# Editing a minibinder against an FeS cluster biogenesis domain-containing protein

One phenylalanine stands out on the target, an FeS cluster biogenesis domain-containing protein: it projects from a strand, and side chains from both helices of the starting minibinder gather around it. The structures and binding effects described here may be plausible, but all are computed and none is measured.

Target sequence: MKDSNIPITISKRAYDFIKKHGGTVSISLFHGNSSCCTGGITELILSYKAPFDRNKFQKIQHNEIELLIEPNLPLKDTGLKIDLSTFGWIKQLQATGLERF

Starting binder, 93 residues: SLEERFDRFFRRAERILRRFLRRYGVTYEILEVYRQPDPWLSPDLLYLAFEIRATHRGRSIEARFLFELDGDEVTIRFFNKRDADKFERLLAQ

The predicted pose of the binder on its target:
Amino acid sequence: MKDSNIPITISKRAYDFIKKHGGTVSISLFHGNSSCCTGGITELILSYKAPFDRNKFQKIQHNEIELLIEPNLPLKDTGLKIDLSTFGWIKQLQATGLERF
Amino acid sequence: SLEERFDRFFRRAERILRRFLRRYGVTYEILEVYRQPDPWLSPDLLYLAFEIRATHRGRSIEARFLFELDGDEVTIRFFNKRDADKFERLLAQ
């Protein structure tokens, strides 16, 4: 099982931001269903909240921060990339690497 | 009920979205709403994604915003980097 060796790249800005917010971040797949129409959307999302069933998540220690990663994420071979996006005063973590079909 | 929680969440999220967009002089139309309760993270954690048509100075884009309900706290963010970049370009015209 090769999920345990996910390539992970974290920018310095994202790393520092995660540390400021407690040092733990979870990465999961948002699979949103339309409320009015057929269809859905998917994206990687990050949350500072620990997963309810933490034992099912892959735990990766990256220096002083901890990543909790949903199992079997459909990631590209280049793996998971975490960065900090800014818009004016709004700062938000972004995760990329989701394999799309 | 879960439906009642999503209904209250939706109303709060739209209010936040409206205030955020008004700050930048952006008008909008909601095109689609997507929702997911996320049992992996927490039973108290809900997500809504709003897909909107945003208009500023006669130009329009389609962009998506993600809202997270965590207990009683609702936060707004762009759905992804592409959506943030689109919005930034809309404002920079």
């Amino acid at each position: 099982m090769k999920d345990s060796n996910i390539p992970i790249t974290i920018s310095k800005r994202a790393y520092d931001f995660i540390k400021k917010h407690g040092g733990t971040v979870s990465i999961s797949l948002f699979h949103g269903n339309s409320s009015c129409c057929t269809g859905g959307i998917t994206e990687l999302i990050l949350s500072y909240k620990a997963p309810f069933d933490r034992n099912k998540f892959q735990k990766i220690q990256h220096n002083e921060i901890e990543l909790l990663i949903e199992p079997n994420l459909p990631l590209k071979d280049t793996g998971l990339k975490i960065d900090l996006s800014t818009f004016g005063w709004i700062k938000q973590l972004q995760a990329t690497g989701l394999e799309r079909f | 009920s879960l439906e009642e929680r999503f209904d209250r969440f939706f109303r709060r999220a739209e209010r936040i979205l409206r205030r955020f967009l008004r700050r930048y002089g952006v008008t909008y139309e909601i095109l689609e709403v997507y929702r997911q309760p996320d049992p992996w993270l927490s039973p108290d954690l809900l997500y809504l994604a709003f897909e909107i048509r945003a208009t500023h100075r006669g130009r329009s884009i389609e962009a998506r915003f993600l809202f997270e309900l965590d207990g009683d706290e609702v936060t707004i963010r762009f759905f992804n980097k592409r959506d943030a970049d689109k919005f930034e370009r809309l404002l920079a015209q």

That residue is target F87, not to be confused with the binder's own F87. Each design is made from, and compared with, the best so far, called the parent.

## Design 1: W40->E, Y47->R

W40->E with Y47->R, against the target: essentially no predicted change from the parent. In the binder's loop, E40 trades packing against target K56 for a salt bridge. On strand 2, R47 still lies against target F30 and I45 and adds a hydrogen bond to target S28. The polar gains may only offset the lost aromatic surface. Neither edit is kept.

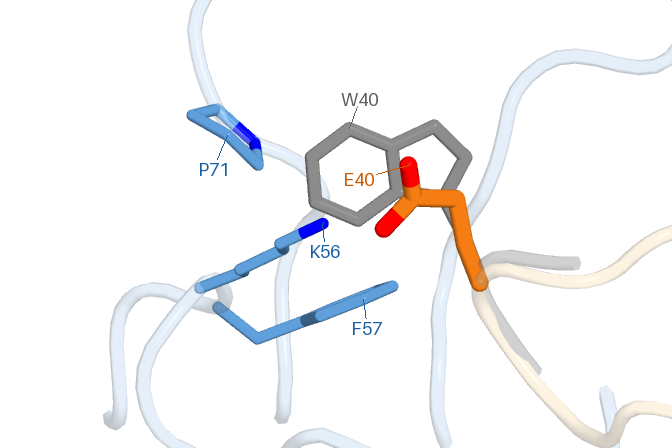
W40->E beside target K56 and F57, with the old side chain gray, the new one orange and target residues blue. Throughout, dashed lines are the polar contacts of just the one model drawn; only those that persist from model to model count as bonds in the text.

## Design 2: Y34->F, D38->R

Y34->F with D38->R is predicted to be favorable. On strand 1, F34 covers the same target residues as the tyrosine: G32, N33, S34, G40 and I41. Further along, D38 grazes target S28, while R38 finds no lasting partner. These contacts do not explain the gain. Both edits carry forward.

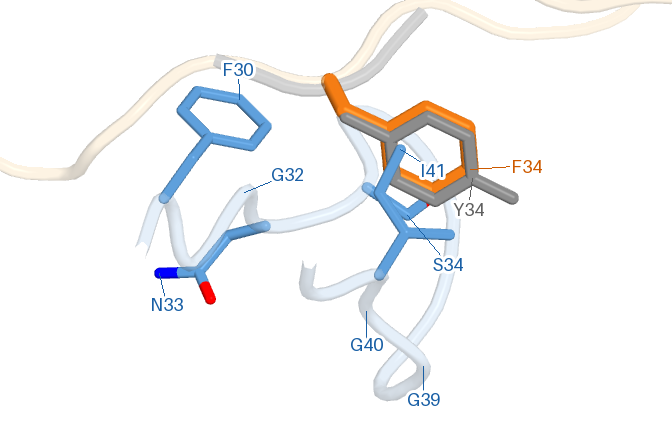
Y34->F among target F30, G32, N33, S34, G40 and I41.

## Design 3: F34->L, S42->H

The modelled interface for F34->L with S42->H is likely worse than the parent's. L34 reaches only target G32 and N33, and strand 1 loses backbone pairing with target N33 and S35. In the loop, H42 sits closer to target K49 and F52 than serine does. A flat ring at 34 may suit this glycine-rich surface better than a branched chain. The parent stays.

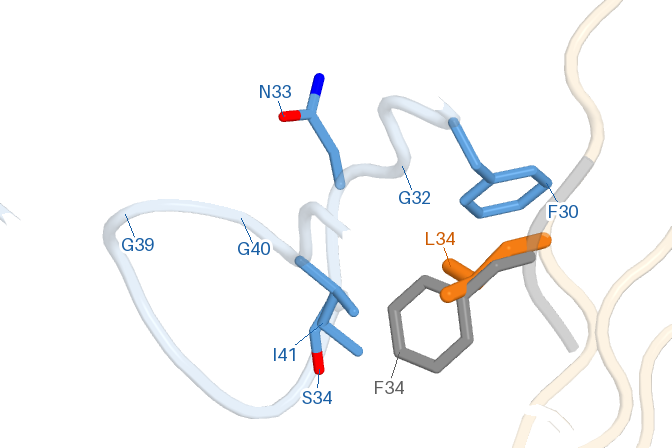
F34->L near target G32, N33, S34 and I41.

## Design 4: F34->H, L45->A

Variant F34->H, L45->A is predicted to be a severely compromised binder. H34 retains the phenylalanine's contacts and adds target F30, but loop residue A45 gives up leucine's packing against target K49. Either that loss or the more polar ring could be responsible. Both edits are dropped.

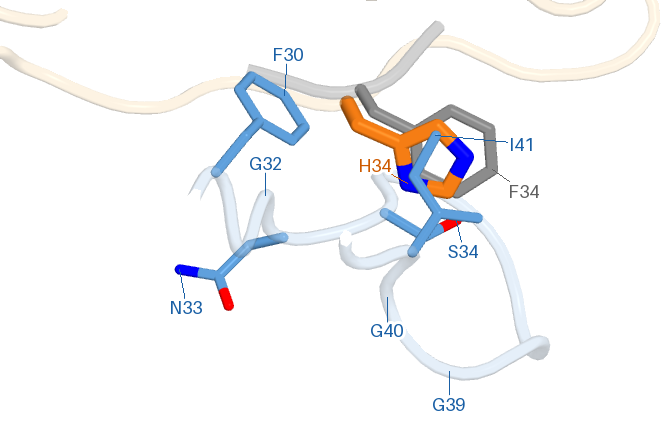
F34->H near target F30, G32, N33, S34 and I41.

## Design 5: K81->R, A84->Q

K81->R with A84->Q, against the target: a predicted improvement on the parent. Both sit on helix 2. R81 rests against target Q94, which lysine only brushes. Where A84 skims target F87, Q84 hydrogen-bonds to target S85, Q94 and the T86 backbone. Longer polar side chains plausibly bridge the gap to this strand, though neither edit is tested alone. Both carry forward.

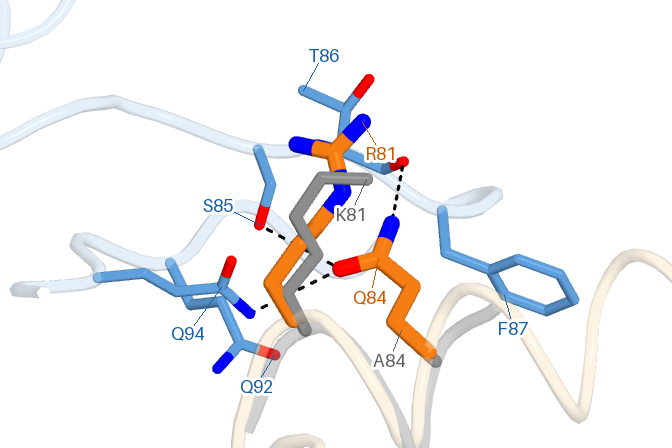
A84->Q and K81->R facing target S85, T86, F87 and Q94.

## Design 6: K86->R, F87->L

K86->R with F87->L is computed to be unfavorable. On helix 2, neither lysine nor arginine at 86 holds a target contact. Binder L87 still meets target F87, but without ring-to-ring packing. That may be the cost, although the contacts show no clear loss. The parent stays.

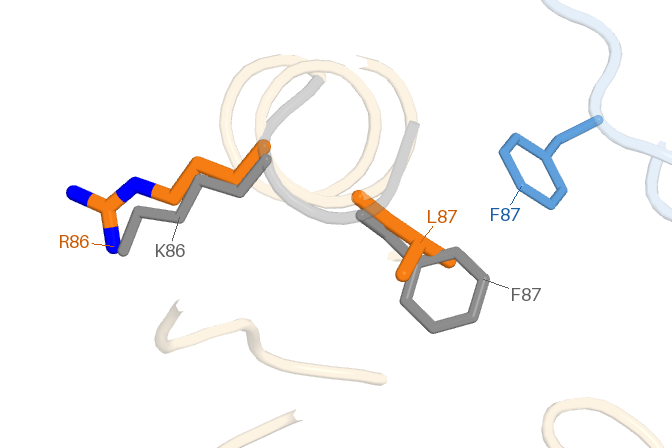
Binder edits F87->L and K86->R with target F87.

## Design 7: F34->G, L66->Y, F79->W, Q84->M

The modelled interface for F34->G, L66->Y, F79->W and Q84->M is likely far worse than the parent's. G34 surrenders nearly all the ring's packing, and M84 replaces glutamine's hydrogen bonds with packing against target S85, F87 and Q92. Y66 adds target I45, while W79 keeps the phenylalanine's partners. The losses at 34 and 84 seem the likeliest causes. Nothing is kept.

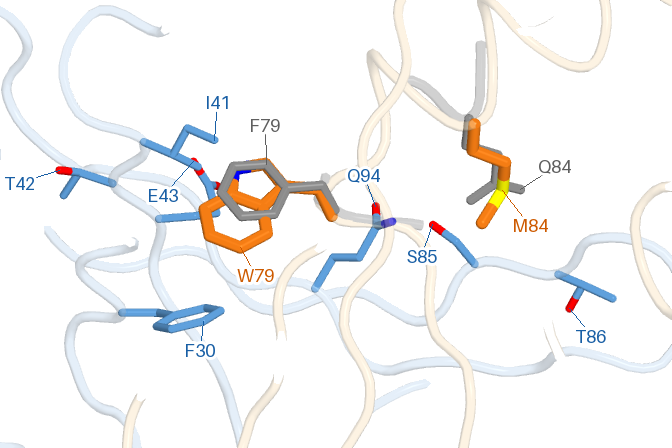
F79->W and Q84->M with target F30, I41, E43, S85 and Q94.

## Design 8: Y24->D, P43->Y, R81->T, E88->L

Variant Y24->D, P43->Y, R81->T, E88->L is expected to bind much more poorly. On helix 1, D24 almost loses target F87, and unedited Q84 loses its bond to target Q94. Binder Y43, T81 and L88 still meet target F52, Q94 and F87, respectively. A short carboxylate is probably a poor replacement for a ring beside phenylalanine. The parent stays.

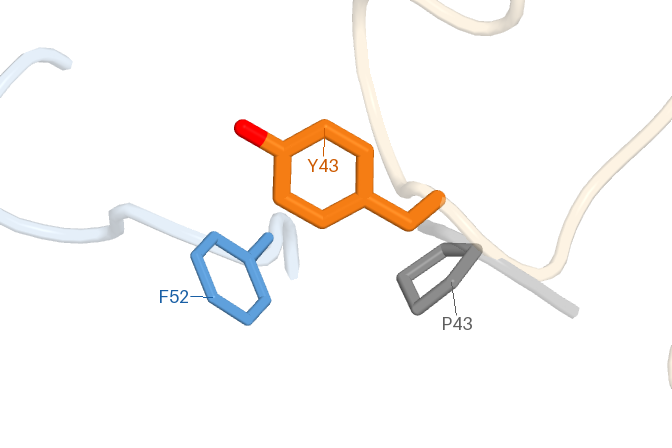
P43->Y beside target F52.

## Design 9: F34->R, P37->R, P43->A, D70->G

F34->R, P37->R, P43->A and D70->G, against the target: a predicted regression. R34 retains only target G32 and I41, and R37 loses proline's marginal contacts. A43 no longer reaches target F52, while G70 on strand 3 forfeits the salt bridge to target K49. The cost may be spread across these losses. All are discarded.

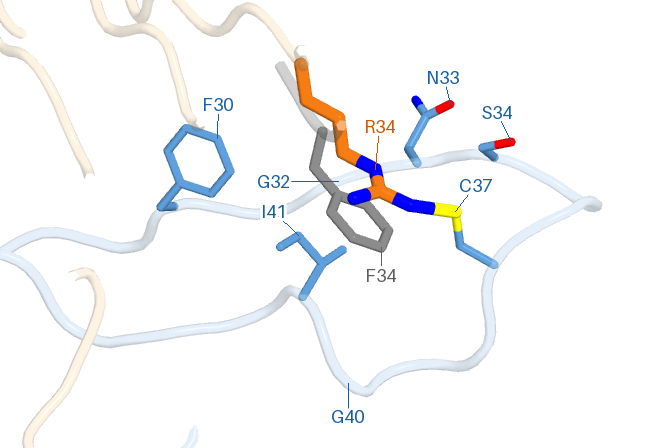
F34->R near target G32, N33, S34 and I41.

## Design 10: R23->W, Y24->M, Q36->W, L41->N

The combination R23->W, Y24->M, Q36->W, L41->N is predicted to be unfavorable. W36 extends from target F30 onto L29, H31 and I45, and M24 keeps target F87. However, W23 leaves target W89, and N41 loses leucine's packing with target P51 and F57 and its backbone bond to F52. These losses apparently outweigh the added surface. The parent stays.

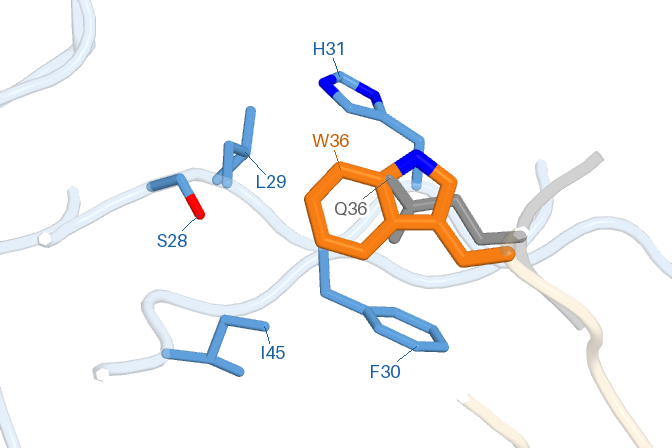
Q36->W with target L29, F30, H31 and I45.

## Design 11: V33->I, L66->Y

The modelled interface for V33->I with L66->Y is likely on a par with the parent's. I33 loses valine's backbone bonds to target S35, and strand 3 position 66 shifts from target F30 to I45. New bonds from strand 1 to the target's L29 and H31 backbone may compensate. Neither edit is kept.

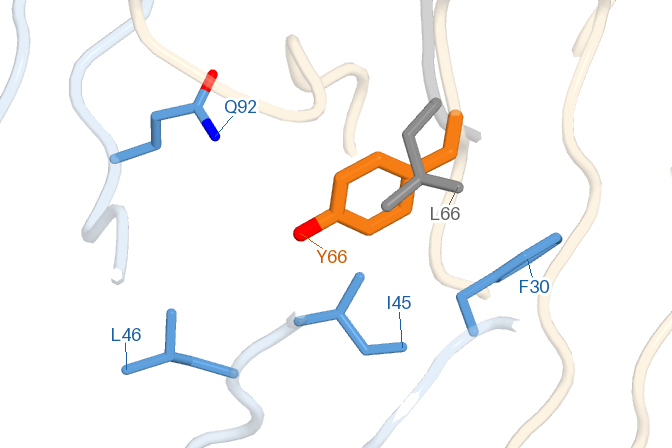
L66->Y near target F30 and I45.

## Design 12: E68->H, R77->V

Variant E68->H, R77->V is predicted to be a weaker binder. H68 loses only a glancing contact with target S47. On strand 4, V77 still touches target Q92 but cannot reproduce arginine's hydrogen bond to the target L46 backbone. That may contribute, though the edits are not separated. Both are dropped.

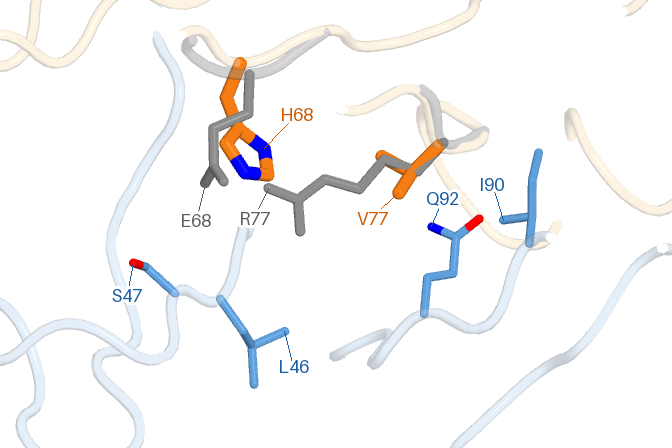
R77->V and E68->H with target L46, S47 and Q92.

## Design 13: F78->Q, R81->N

F78->Q with R81->N, against the target: a large predicted regression. On strand 4, Q78 preserves the contact with target F87 and the backbone bond to target Q92. N81 exchanges packing against target Q94 for a backbone hydrogen bond, and binder Y24 disengages from target F87. A polar amide may disturb the hydrophobic cluster around that ring. The parent stays.

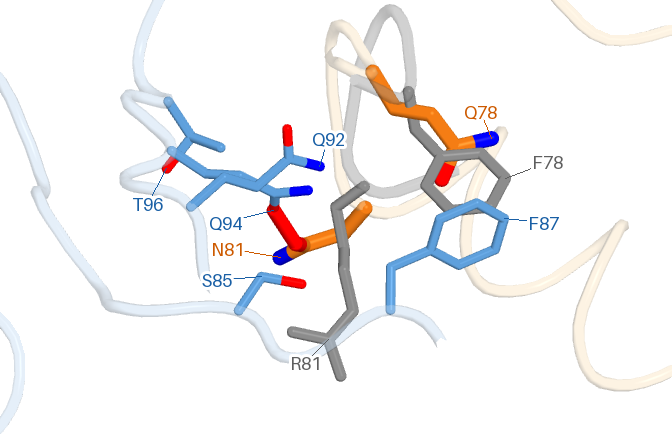
F78->Q and R81->N with target F87, Q92 and Q94.

## Design 14: Y24->W, N80->K

Y24->W with N80->K is computed to be unfavorable. W24 lies against target F87, as tyrosine does. Loop residue K80 loses asparagine's hydrogen bond to target E43 and brings a positive charge near target R100. Repulsion could contribute, as could helix 2's lost contacts with target Q94. Neither edit is kept.

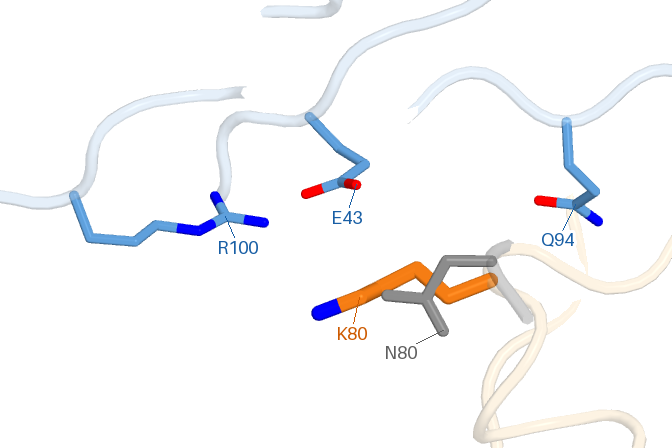
N80->K with target E43, Q94 and R100.

## Design 15: F34->H, W40->M, R77->L, Q84->L

The modelled interface for F34->H, W40->M, R77->L and Q84->L is likely about equal to the parent's. H34 keeps most ring contacts, and M40 settles against target S28 where tryptophan only skims target E70. L77 and L84 lose their predecessors' hydrogen bonds but touch target Q92 and F87, respectively. Packing may compensate, and histidine at 34 appears tolerable in this company. The parent stays.

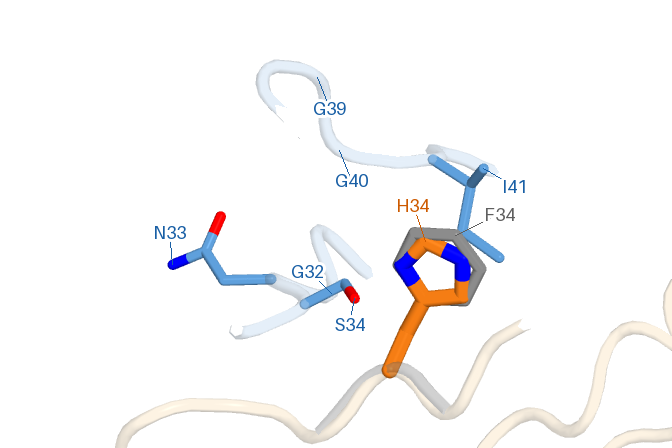
F34->H beside target G32, N33, S34 and I41.

## Design 16: E32->D, P37->D

Variant E32->D, P37->D is expected to bind much like the parent. On strand 1, D32 keeps glutamate's bond to target S34 and adds bonds to S35 and C36, while D37 loses proline's faint contacts. Hydrogen bonds to a target loop may gain little when water competes for them. Neither edit is kept.

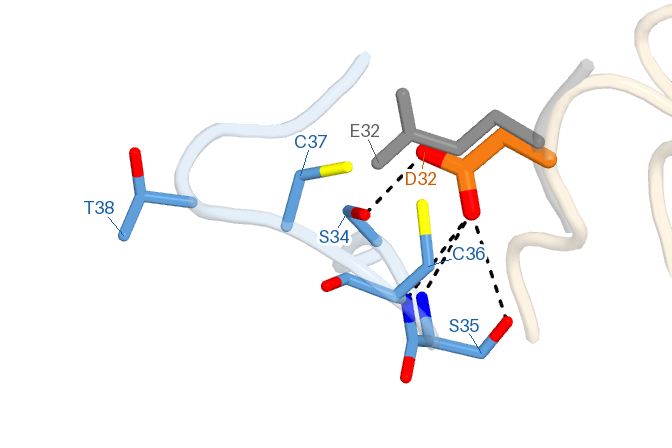
E32->D beside target S34, S35 and C36.

## Design 17: S42->Q, L66->Y

S42->Q with L66->Y, against the target: no appreciable predicted change. Loop residue Q42 only brushes target K49, A50 and P51, whereas serine rests against K49. Y66 again exchanges target F30 for I45, possibly an even trade of hydrophobic partners. The parent stays.

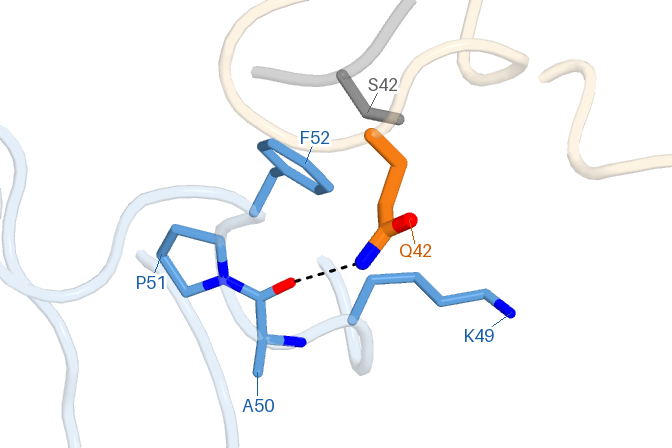
S42->Q near target K49, A50, P51 and F52.

## Design 18: W40->A, L41->E, Y47->W, A49->V

The combination W40->A, L41->E, Y47->W, A49->V is predicted to be favorable. Replacing a scarcely engaged tryptophan, A40 pairs its backbone with target F52 and D53 and touches F57. E41 keeps target F52 and F57, loses P51 and hydrogen-bonds to S28, despite the like charge of nearby target E70.

On strand 2, W47 presents a larger ring to the same target F30 and I45, and V49 adds target I41 to alanine's contact with F30. A better-seated loop and fuller hydrophobic packing may both help, but no edit can be credited alone. All four are kept.

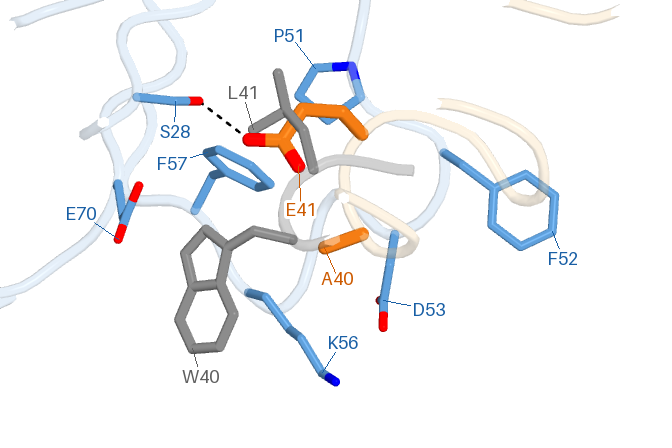
L41->E and W40->A with target S28, F52, D53, F57 and E70.

## The resulting binder

Design 18 is the best overall, with a confidently modelled interface predicted to be far better than the starting one. It carries Y34->F, D38->R, W40->A, L41->E, Y47->W, A49->V, K81->R and A84->Q.

Final sequence: SLEERFDRFFRRAERILRRFLRRYGVTYEILEVFRQPRPAESPDLLWLVFEIRATHRGRSIEARFLFELDGDEVTIRFFNRRDQDKFERLLAQ

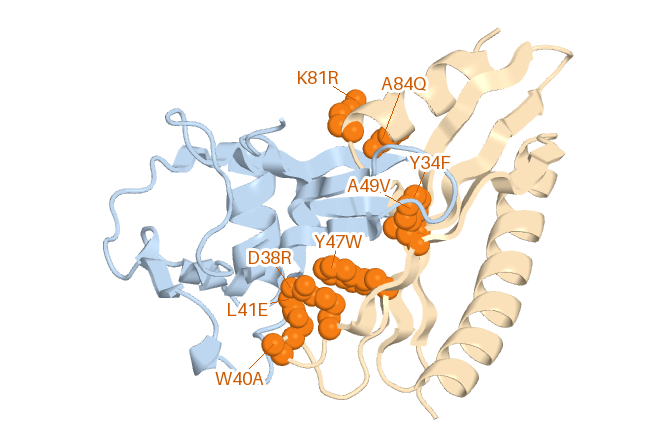
The whole final complex, with the target pale blue, the binder pale orange and side chains that differ from the start as orange spheres.

## What this target wants

The predictions favor hydrophobic cover over two patches. Target F87 is enclosed by binder F20, Y24, F78, F87 and L91. Target F30, I41 and I45 are covered by binder rings at 34, 47 and 79, supported by aliphatic V49 and L66.

Around these patches, they favor polar partners: binder D70 for target K49, N80 for target E43, R77 for the target L46 backbone, and R81 and Q84 for target S85, T86 and Q94. The binder loop at 40 and 41 pairs through its backbone and needs no bulky ring.

Because edits come in groups, the cautions are inferences. The predictions disfavor non-aromatic residues at binder 34, 78 and 87, an acid at 24, lysine at 80 near target R100, and trimming binder 43, 45 or 70 away from target F52 and K49.